# A nanobody at a strand edge of a sugar phosphate isomerase/epimerase

A tryptophan on an accessible β-strand was the landmark of this site on a sugar phosphate isomerase/epimerase from Chloroflexota. The strand offered backbone hydrogen bonds, and a neighboring helix presented a largely hydrophobic face.

Target sequence: MMAELDTYWVQHGGGDPAFWIRRMTNRMPVVHLKDMTIQDHNIQVMAEVGEGNLNWPAILDACREANVEWYAVEQDICQRDPFESLAISYRNLKAMGLQ

Starting nanobody: DVQLVESGGGLVNPGGSLRLSCAASGRTSSIFLMGWFRQAPGKEREFVVAIEVGGRTYDAVSLEGRFTISRDNAKNTVYLQINSLRPEDTAVYYCASSNIFVEDPRYFLLIMDYWGQGTLVTVSS

Modelled complex:
Amino acid sequence: MMAELDTYWVQHGGGDPAFWIRRMTNRMPVVHLKDMTIQDHNIQVMAEVGEGNLNWPAILDACREANVEWYAVEQDICQRDPFESLAISYRNLKAMGLQ
Amino acid sequence: DVQLVESGGGLVNPGGSLRLSCAASGRTSSIFLMGWFRQAPGKEREFVVAIEVGGRTYDAVSLEGRFTISRDNAKNTVYLQINSLRPEDTAVYYCASSNIFVEDPRYFLLIMDYWGQGTLVTVSS
Repeated sequence: MMAELDTYWVQHGGGDPAFWIRRMTNRMPVVHLKDMTIQDHNIQVMAEVGEGNLNWPAILDACREANVEWYAVEQDICQRDPFESLAISYRNLKAMGLQ
Repeated sequence: DVQLVESGGGLVNPGGSLRLSCAASGRTSSIFLMGWFRQAPGKEREFVVAIEVGGRTYDAVSLEGRFTISRDNAKNTVYLQINSLRPEDTAVYYCASSNIFVEDPRYFLLIMDYWGQGTLVTVSS
């Protein structure tokens, strides 16, 4: 059975998304790309991909090494217009080399 | 990389039908979403129909079901069937694909990575 990994929820739970992506090599055709940042008082909130604290170079390298085929880009809670949030995430991912 | 080549455009009478084809080549296993957009003169490009890897289809509500997408996996080709053609359907029709998925079709135009050159459909008035 194929697995799906959500980068935000792995990081939110204290895990390392890149480590788990590599462990799922060839078993995870889809990765859900979500970012997280920390606001005052250590409150974790969702952010546009590339605008938060996740280690995207490591995550994207892991995705390439694990033969991830498709990417779900979404943000469940947006601080701005959801269309603008998606555009920022998409632009950042392309700038970071997502093919 | 993915390369997309559209064909099948031309001049048609109102009320007629037309079938467009889009052949994909290159890294086709990475295609999650593939679909059709159109751009009328002086207008912005707009979503028409799309199909995802699992076979689920999406269509623009404003087009009233007159546009149907289908796929031939063996040929890596999608087809756009256009029925009951109207003069306002005159446009360049573009095939596009992405390895990125979003659930809301309103965002499909934003995430398309690869585009064909387009094929012109003209509906006579």

All structures and binding effects described here were computed, not measured. Residues are numbered sequentially along each chain, not by an antibody scheme.

At the start, the binder's CDR1 and CDR2 loops met target Trp70. CDR3 paired with the target strand at Tyr71 and Val73 and covered the helix from Phe83 to Lys94. Each variant carried binder mutations made in the working design, the best sequence up to that point.

## Ser30→Arg/Val53→Ala/Ile100→Val/Tyr107→Met

Ser30 and Val53 contacted target Trp70, Ile100 lay against target Val73, Tyr90 and Leu98, and Tyr107 covered target Phe83 and Leu86. In the model, binding moved sharply upward, and this variant became the working design.

Arg30 hydrogen-bonded to the target's Gln99 backbone, Ala53 kept Trp70, Val100 kept only Tyr90, and Met107 added Ala87. Binder Arg106 gained a salt bridge to target Asp81. Arginine's reach and methionine's flexibility may have helped, but no mutation was isolated.

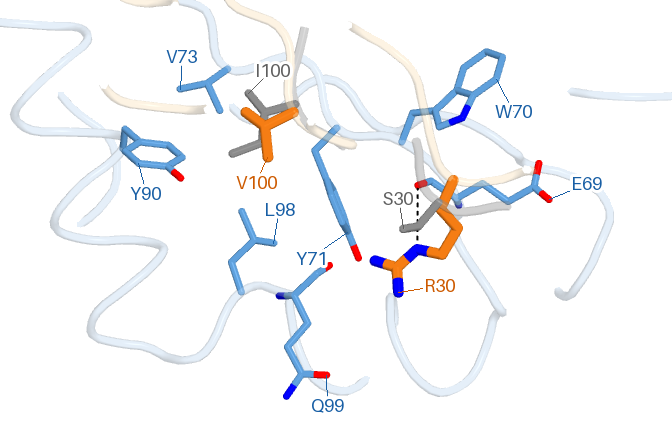
Ile100→Val and Ser30→Arg, with old side chains gray, new ones orange, and target residues, including Glu69, Tyr90 and Gln99, blue. Each close-up shows one of several predicted models, with close polar atoms joined by dashes; the description keeps to bonds found in a majority of the models.

## Arg30→Ser/Val100→Ile/Arg106→Glu/Met107→Tyr

Arg30 bonded to target Gln99 and Arg106 to target Asp81, while Val100 and Met107 rested on the helix. The predicted direction of binding was steeply downward.

Ile100 regained its broader packing, but the Gln99 bond and the salt bridge disappeared. Glutamate probably suited the neighborhood of an aspartate poorly, although three reversions accompanied it.

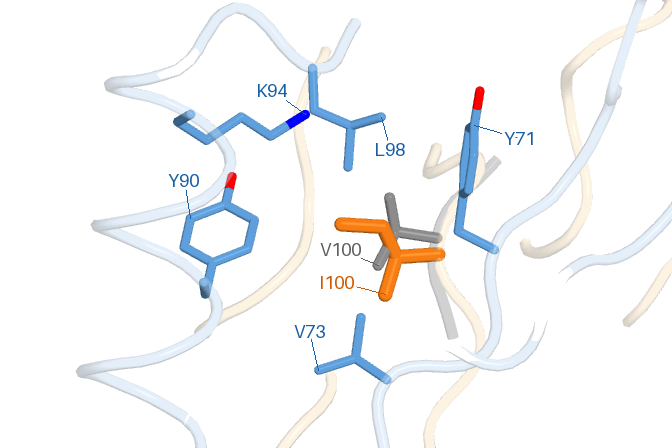
Val100→Ile beside target Val73, Tyr90 and Leu98.

## Phe32→Trp/Asn99→Tyr

Phe32 touched target Trp70, and Asn99 bonded to the target backbone at Glu69, Tyr71 and Gln99. The pair was expected to strengthen the complex and was carried forward.

Trp32 spread across target Val30, Trp70, Tyr71 and Ala72. Tyr99 kept the strand pairing, lay against target Tyr71, Leu98 and Gln99, and hydrogen-bonded to Lys94 and the Leu98 backbone. A ring with a polar tip plausibly suited this mixed surface, though either mutation could have supplied the gain.

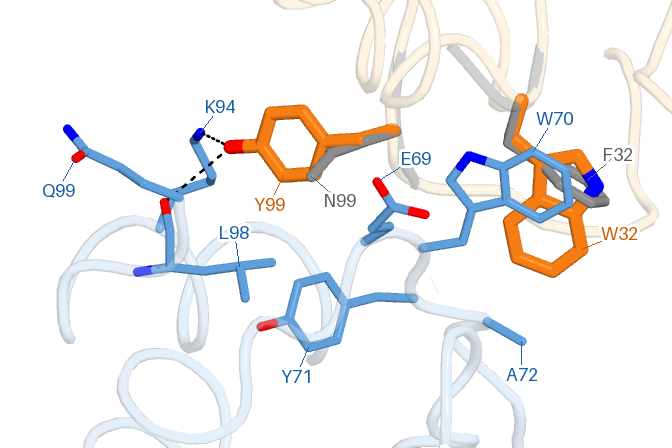
Asn99→Tyr and Phe32→Trp near target Trp70, Tyr71 and Lys94.

## Arg30→Asn/Ile31→His/Ala53→Met/Phe101→Val

Arg30 now bonded to the target backbone at Val68, Glu69 and Gln99. Ile31 grazed target Trp70, Ala53 rested against it, and Phe101 paired with the strand. The computed effect on binding was strongly unfavorable.

Val101 preserved the pairing and touched Trp70, but the other new residues made no lasting contact, suggesting that CDR1 and CDR2 had loosened.

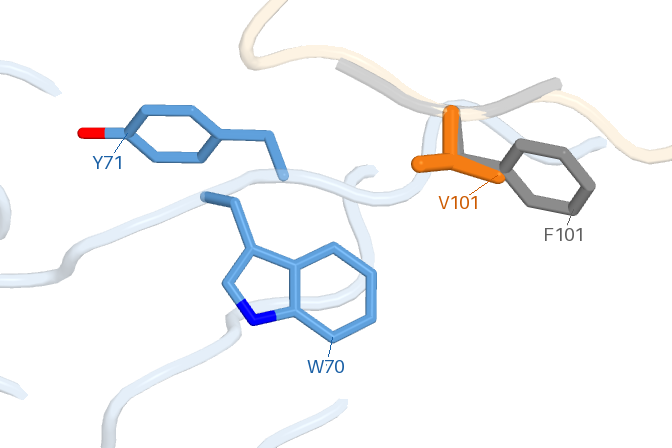
Phe101→Val beside target Trp70 and Tyr71.

## Ser29→Arg/Ile111→Phe

Ser29 hydrogen-bonded to target Glu69 and Trp70, and Ile111 sat against target Tyr90. Once mutated, the nanobody became a much weaker predicted binder.

Arg29 formed a salt bridge with Glu69 and Phe111 reached target Val73 and Leu86, while binder Met107 left target Ala87. The added contacts did not explain the loss, though crowding by the ring was possible.

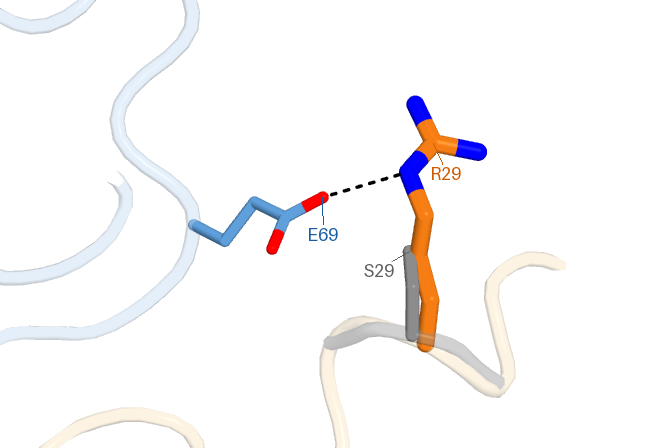
Ser29→Arg beside target Glu69.

## Arg30→Ala/Asp113→Asn

Arg30 held the target backbone, while Asp113 hydrogen-bonded to target Tyr90 and formed a salt bridge with Lys94. Modelled binding moved downward relative to the working design.

Both replacements only brushed the target. Alanine has no side-chain donor for backbone carbonyls and asparagine has no charge, so either loss might have contributed.

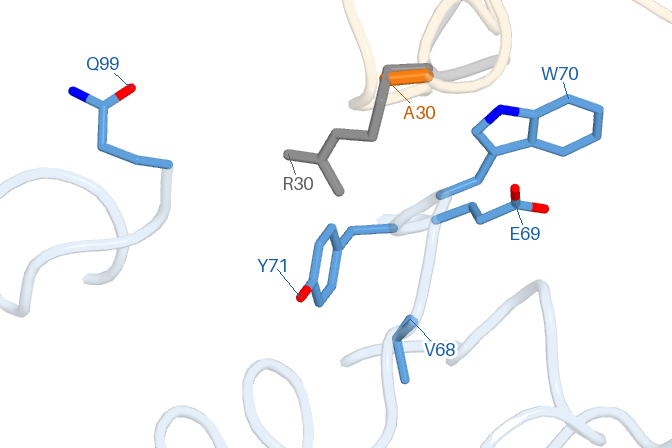
Arg30→Ala near target Val68, Glu69 and Gln99.

## Tyr99→Asn/Met107→Tyr

Tyr99 spanned target Tyr71, Lys94 and Leu98, and Met107 covered target Phe83, Leu86 and Ala87. For this double reversion, the binding prediction pointed far downward.

Asn99 made hydrogen bonds to the backbone but lacked the ring's packing and the Lys94 bond, and Tyr107 missed Ala87. Polar contacts apparently could not replace the lost fit.

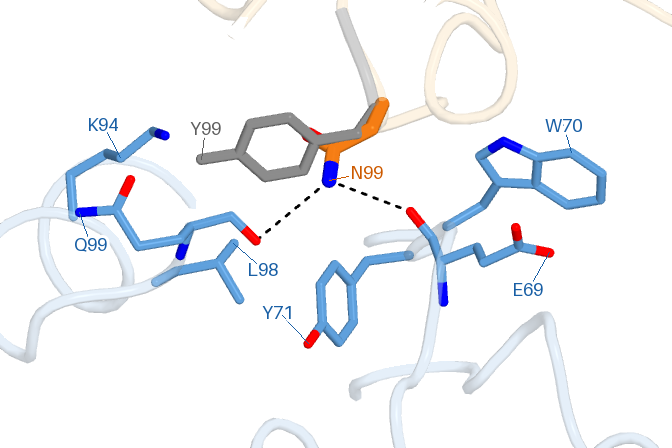
Tyr99→Asn near target Tyr71, Lys94 and Leu98.

## Ser29→Leu/Arg30→Trp/Phe101→Leu/Ile111→Leu

Ser29 and Arg30 bonded around target Glu69, Phe101 paired with the strand, and Ile111 met target Tyr90. These mutations were expected to weaken the complex greatly.

Both CDR3 leucines preserved the earlier contacts, but Leu29 and Trp30 found no stable partner, and binder Glu103 approached target Glu74. Lost hydrogen bonds and charge repulsion were plausible causes.

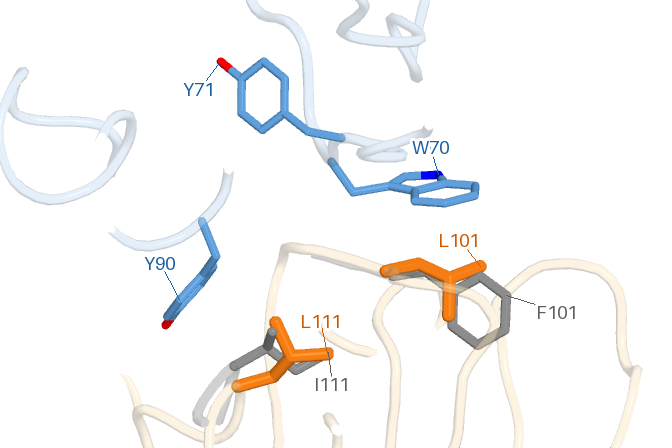
Phe101→Leu and Ile111→Leu with target Trp70, Tyr71 and Tyr90.

## Ile31→Pro/Val100→Leu

Ile31 skimmed target Trp70, and Val100 touched target Tyr90. The predicted effect on binding was highly unfavorable.

Leu100 added target Tyr71 and Leu98, yet binder Ser29 lost its hydrogen bonds. Proline may have distorted CDR1, or leucine may have been too large between strand and helix.

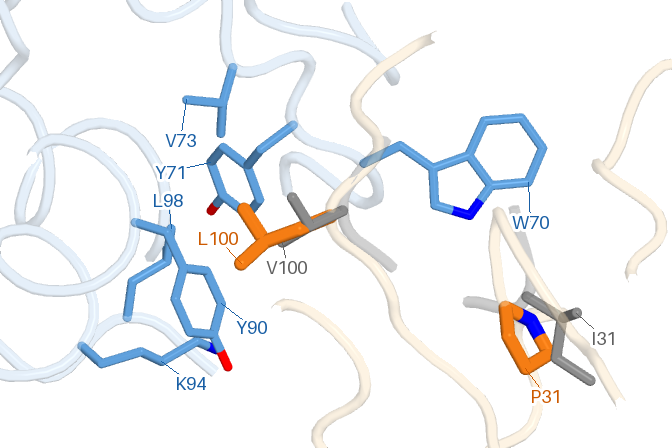
Val100→Leu and Ile31→Pro near target Trp70, Tyr90 and Leu98.

## Ile31→Phe/Val102→Ile

Ile31 lay at the fringe of target Trp70, and Val102 contacted target Val73 and Leu86. With both enlarged, the nanobody became a weaker binder in the model.

Ile102 added target Tyr90, but Phe31 made no steady contact, and binder Ser29 and Arg30 lost bonds to target Glu69 and Val68, respectively. Disturbance of CDR1 may have outweighed the extra packing.

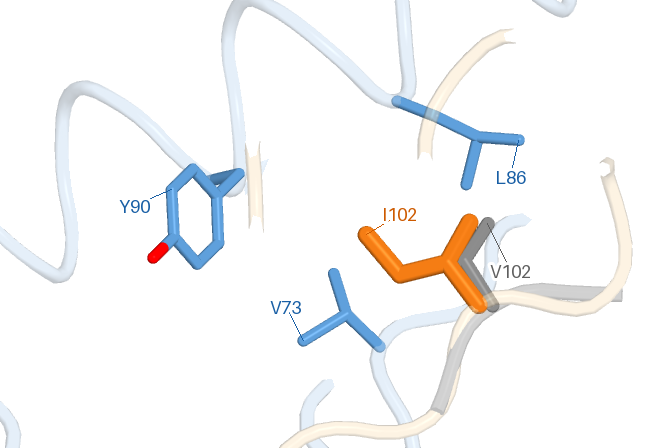
Val102→Ile among target Val73, Leu86 and Tyr90.

## Tyr99→Arg/Phe101→Thr

Both original residues paired with the strand, and Tyr99 also reached target Lys94 and Leu98. According to the model, binding fell sharply.

The pairing survived, and Thr101 touched target Ala72. Arg99, however, turned to the target backbone at Val68 and Glu69, where binder Arg30 lost its bonds. The arginines may have competed for the same carbonyls.

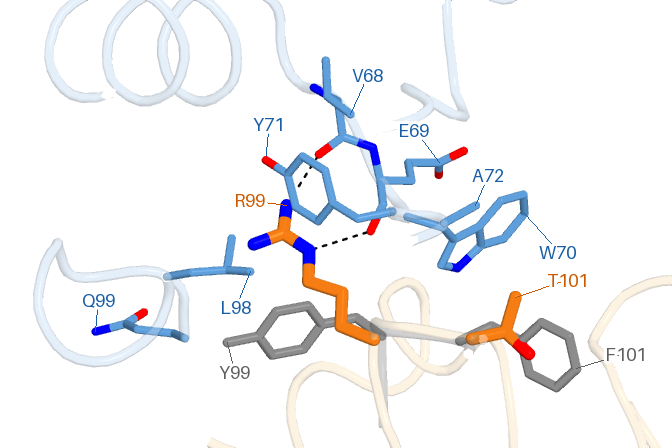
Tyr99→Arg and Phe101→Thr near target Val68, Glu69 and Ala72.

## Tyr99→Arg/Val102→Pro

Tyr99 linked the target's strand and helix, as did Val102 through target Val73 and Leu86. The computed direction of binding was strongly downward.

The variant could not be placed reliably on the target, so its contacts were unknown. Losing the ring while constraining the backbone beside the paired segment might have disrupted CDR3.

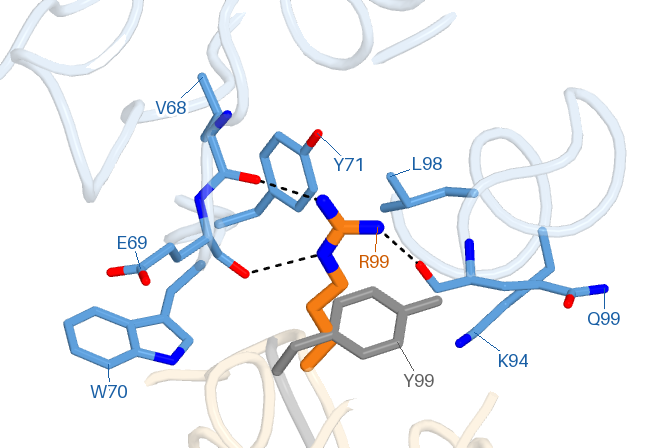
Tyr99→Arg with target Tyr71, Lys94 and Leu98.

## Arg30→Val/Phe101→His

Arg30 bonded to target Val68, Glu69 and Gln99, and Phe101 to target Tyr71 and Val73. The mutations were expected to weaken the complex.

His101 kept the backbone pairing, whereas Val30 merely leaned on Glu69. The missing arginine was the more visible explanation, although histidine could have contributed.

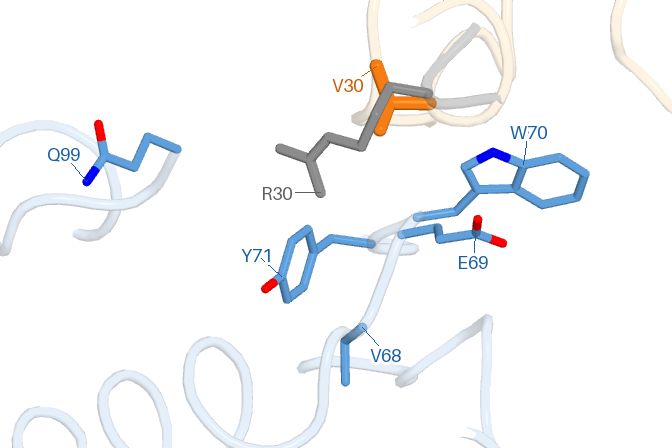
Arg30→Val near target Val68, Glu69 and Gln99.

## Ile31→Val/Phe101→Asp/Asp104→Phe/Arg106→Leu

Ile31 grazed target Trp70, Phe101 paired with the strand, Asp104 skimmed target Phe83 and Leu86, and Arg106 lay on Phe83. The modelled effect on binding was unfavorable.

Phe104 settled against Phe83 and Leu86, and Asp101 and Leu106 kept their predecessors' contacts. Binder Ser29 and Ala53 lost contacts with Trp70, so losses at the strand perhaps outweighed gains on the helix.

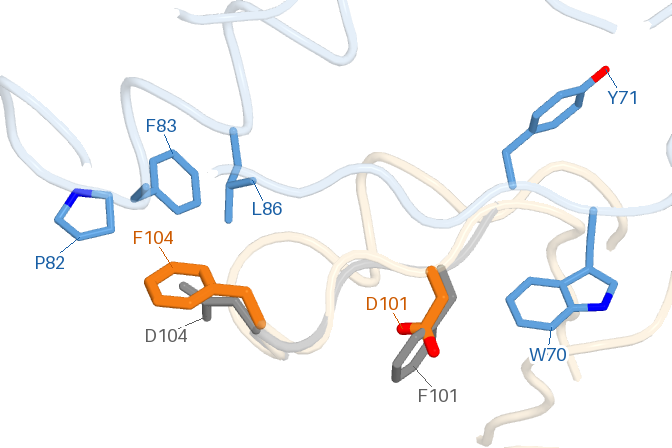
Phe101→Asp and Asp104→Phe with target Tyr71, Phe83 and Leu86.

## Arg30→Gly/Ala53→Phe/Arg106→Gln/Leu110→Trp

Arg30 and Ala53 engaged the region of target Glu69 and Trp70, Arg106 touched target Phe83, and Leu110 covered target Ala87 and Tyr90. Once these were replaced, the nanobody became a far weaker predicted binder.

No dependable binding geometry emerged. Removing the arginines while adding bulky rings may have spoiled the fit, but no contacts were available to show this.

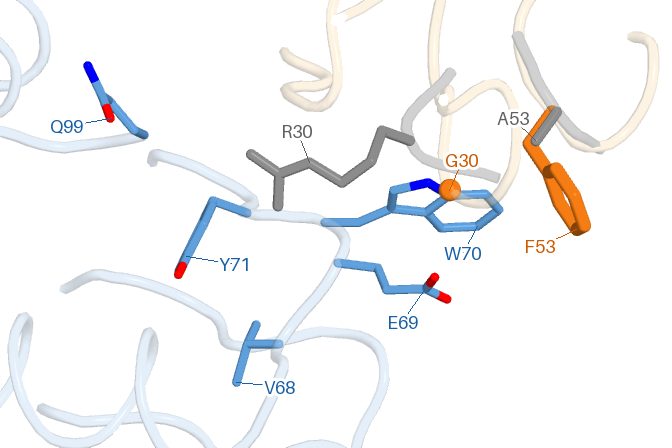
Arg30→Gly and Ala53→Phe, laid onto the working design's pose, near target Glu69 and Trp70.

## Ser29→Met/Ile111→Val

Ser29 bonded to target Glu69 and Trp70, and Ile111 contacted target Tyr90. Modelled binding moved neither clearly up nor down, and the working design was retained.

Met29 kept the Trp70 bond and Val111 still lay against Tyr90. The Glu69 and Tyr90 hydrogen bonds vanished, as did those from binder Arg30 to target Val68 and Gln99, suggesting that these particular bonds were dispensable.

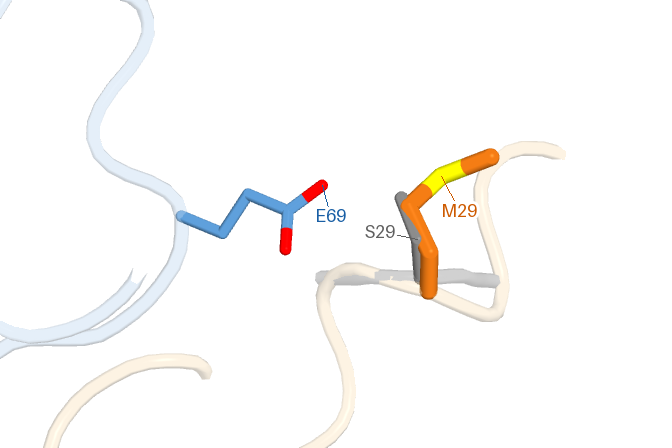
Ser29→Met beside target Glu69.

## Phe101→Tyr/Asp113→Thr

Phe101 paired with the strand, and Asp113 bonded to target Tyr90 and Lys94. The binding prediction showed no clear direction, and the variant was not adopted.

Tyr101 preserved the pairing, while Thr113 scarcely reached Tyr90. Unless tyrosine compensated, the salt bridge mattered little, which pointed to Arg30→Ala as the likelier cause of the earlier loss with Asp113→Asn.

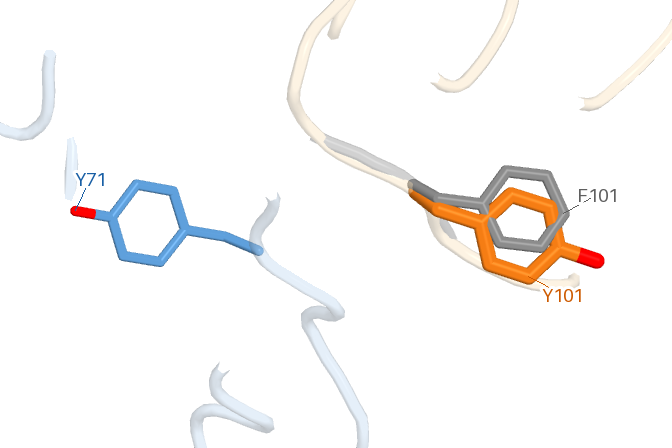
Phe101→Tyr beside target Tyr71.

## Arg106→Met/Asp113→Trp

Arg106 rested on target Phe83, and Asp113 engaged target Tyr90 and Lys94. This pair was expected to weaken the complex substantially.

Met106 stayed on Phe83. Trp113 lay against Lys94, which lost both its salt bridge and its bond to binder Tyr99. The indole may have disturbed that corner, although removing the charge at binder position 106 could also have mattered.

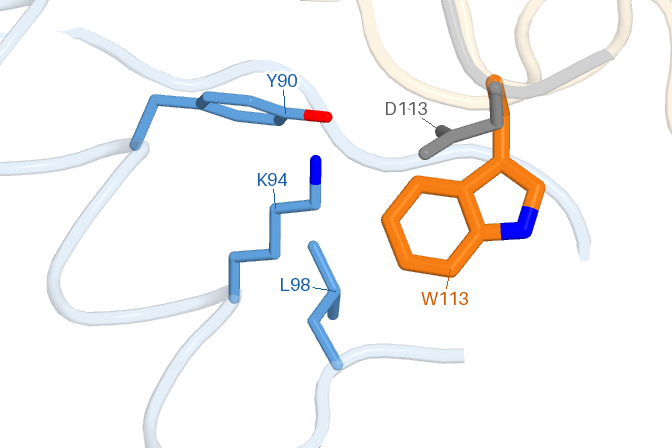
Asp113→Trp near target Tyr90, Lys94 and Leu98.

## Trp32→Gly/Leu110→Met

Trp32 covered target Val30, Trp70, Tyr71 and Ala72, and Leu110 touched target Ala87 and Tyr90. The predicted effect on binding was favorable, and both mutations were kept.

Gly32 hardly touched Trp70, and Met110 retained only Tyr90, but binder Tyr99 and Phe101 now closed against Trp70. Removing the binder's indole may have made room for these rings, though methionine's share was not separated.

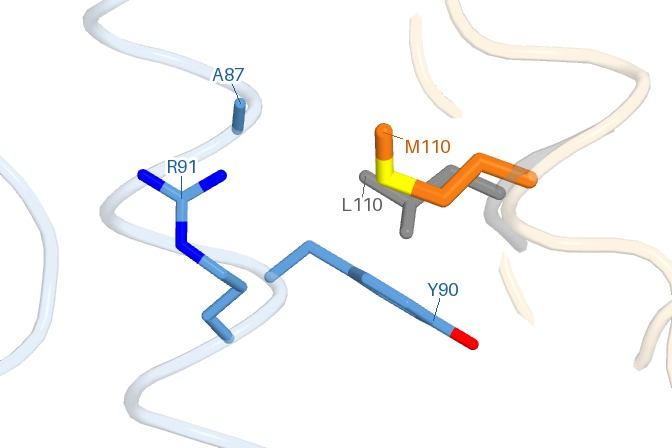
Leu110→Met near target Ala87, Tyr90 and Arg91.

## What the target wanted from a binder

This last variant was the best overall and was predicted to bind far better than the start. It carried Ser30→Arg/Phe32→Gly/Val53→Ala/Asn99→Tyr/Ile100→Val/Tyr107→Met/Leu110→Met.

Final sequence: DVQLVESGGGLVNPGGSLRLSCAASGRTSRIGLMGWFRQAPGKEREFVVAIEAGGRTYDAVSLEGRFTISRDNAKNTVYLQINSLRPEDTAVYYCASSYVFVEDPRMFLMIMDYWGQGTLVTVSS

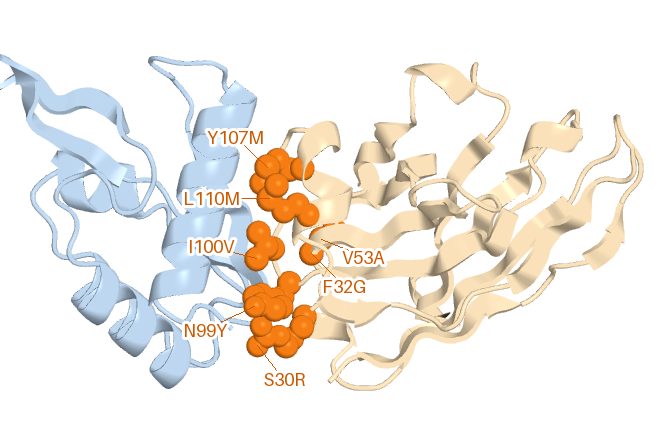
The final complex, with the target pale blue, the binder pale orange, and side chains that differ from the start as orange spheres.

The predictions favored a CDR3 that paired with target Tyr71 and Val73 through the backbone of binder positions 99 and 101. Tyrosine suited position 99, where it also reached target Lys94 and Leu98, while position 101 accepted phenylalanine or tyrosine. Against the helix, they favored moderate hydrophobic side chains on the binder: valine at 100 and 102, methionine at 107 and 110, and isoleucine or valine at 111. Binder Arg106 and Asp113 met opposite charges at target Asp81 and Lys94, although Asp113 appeared replaceable by threonine.

Near target Glu69 and Trp70, the predictions favored arginine at binder position 30 and small residues at 32 and 53. They disfavored every variant that removed binder Arg30 or Tyr99, introduced proline, or placed a large ring at 53, 110, 111 or 113. Because mutations always came in groups, these preferences remained inferences. Extra contacts at one position often accompanied weaker predicted binding when contacts elsewhere were lost.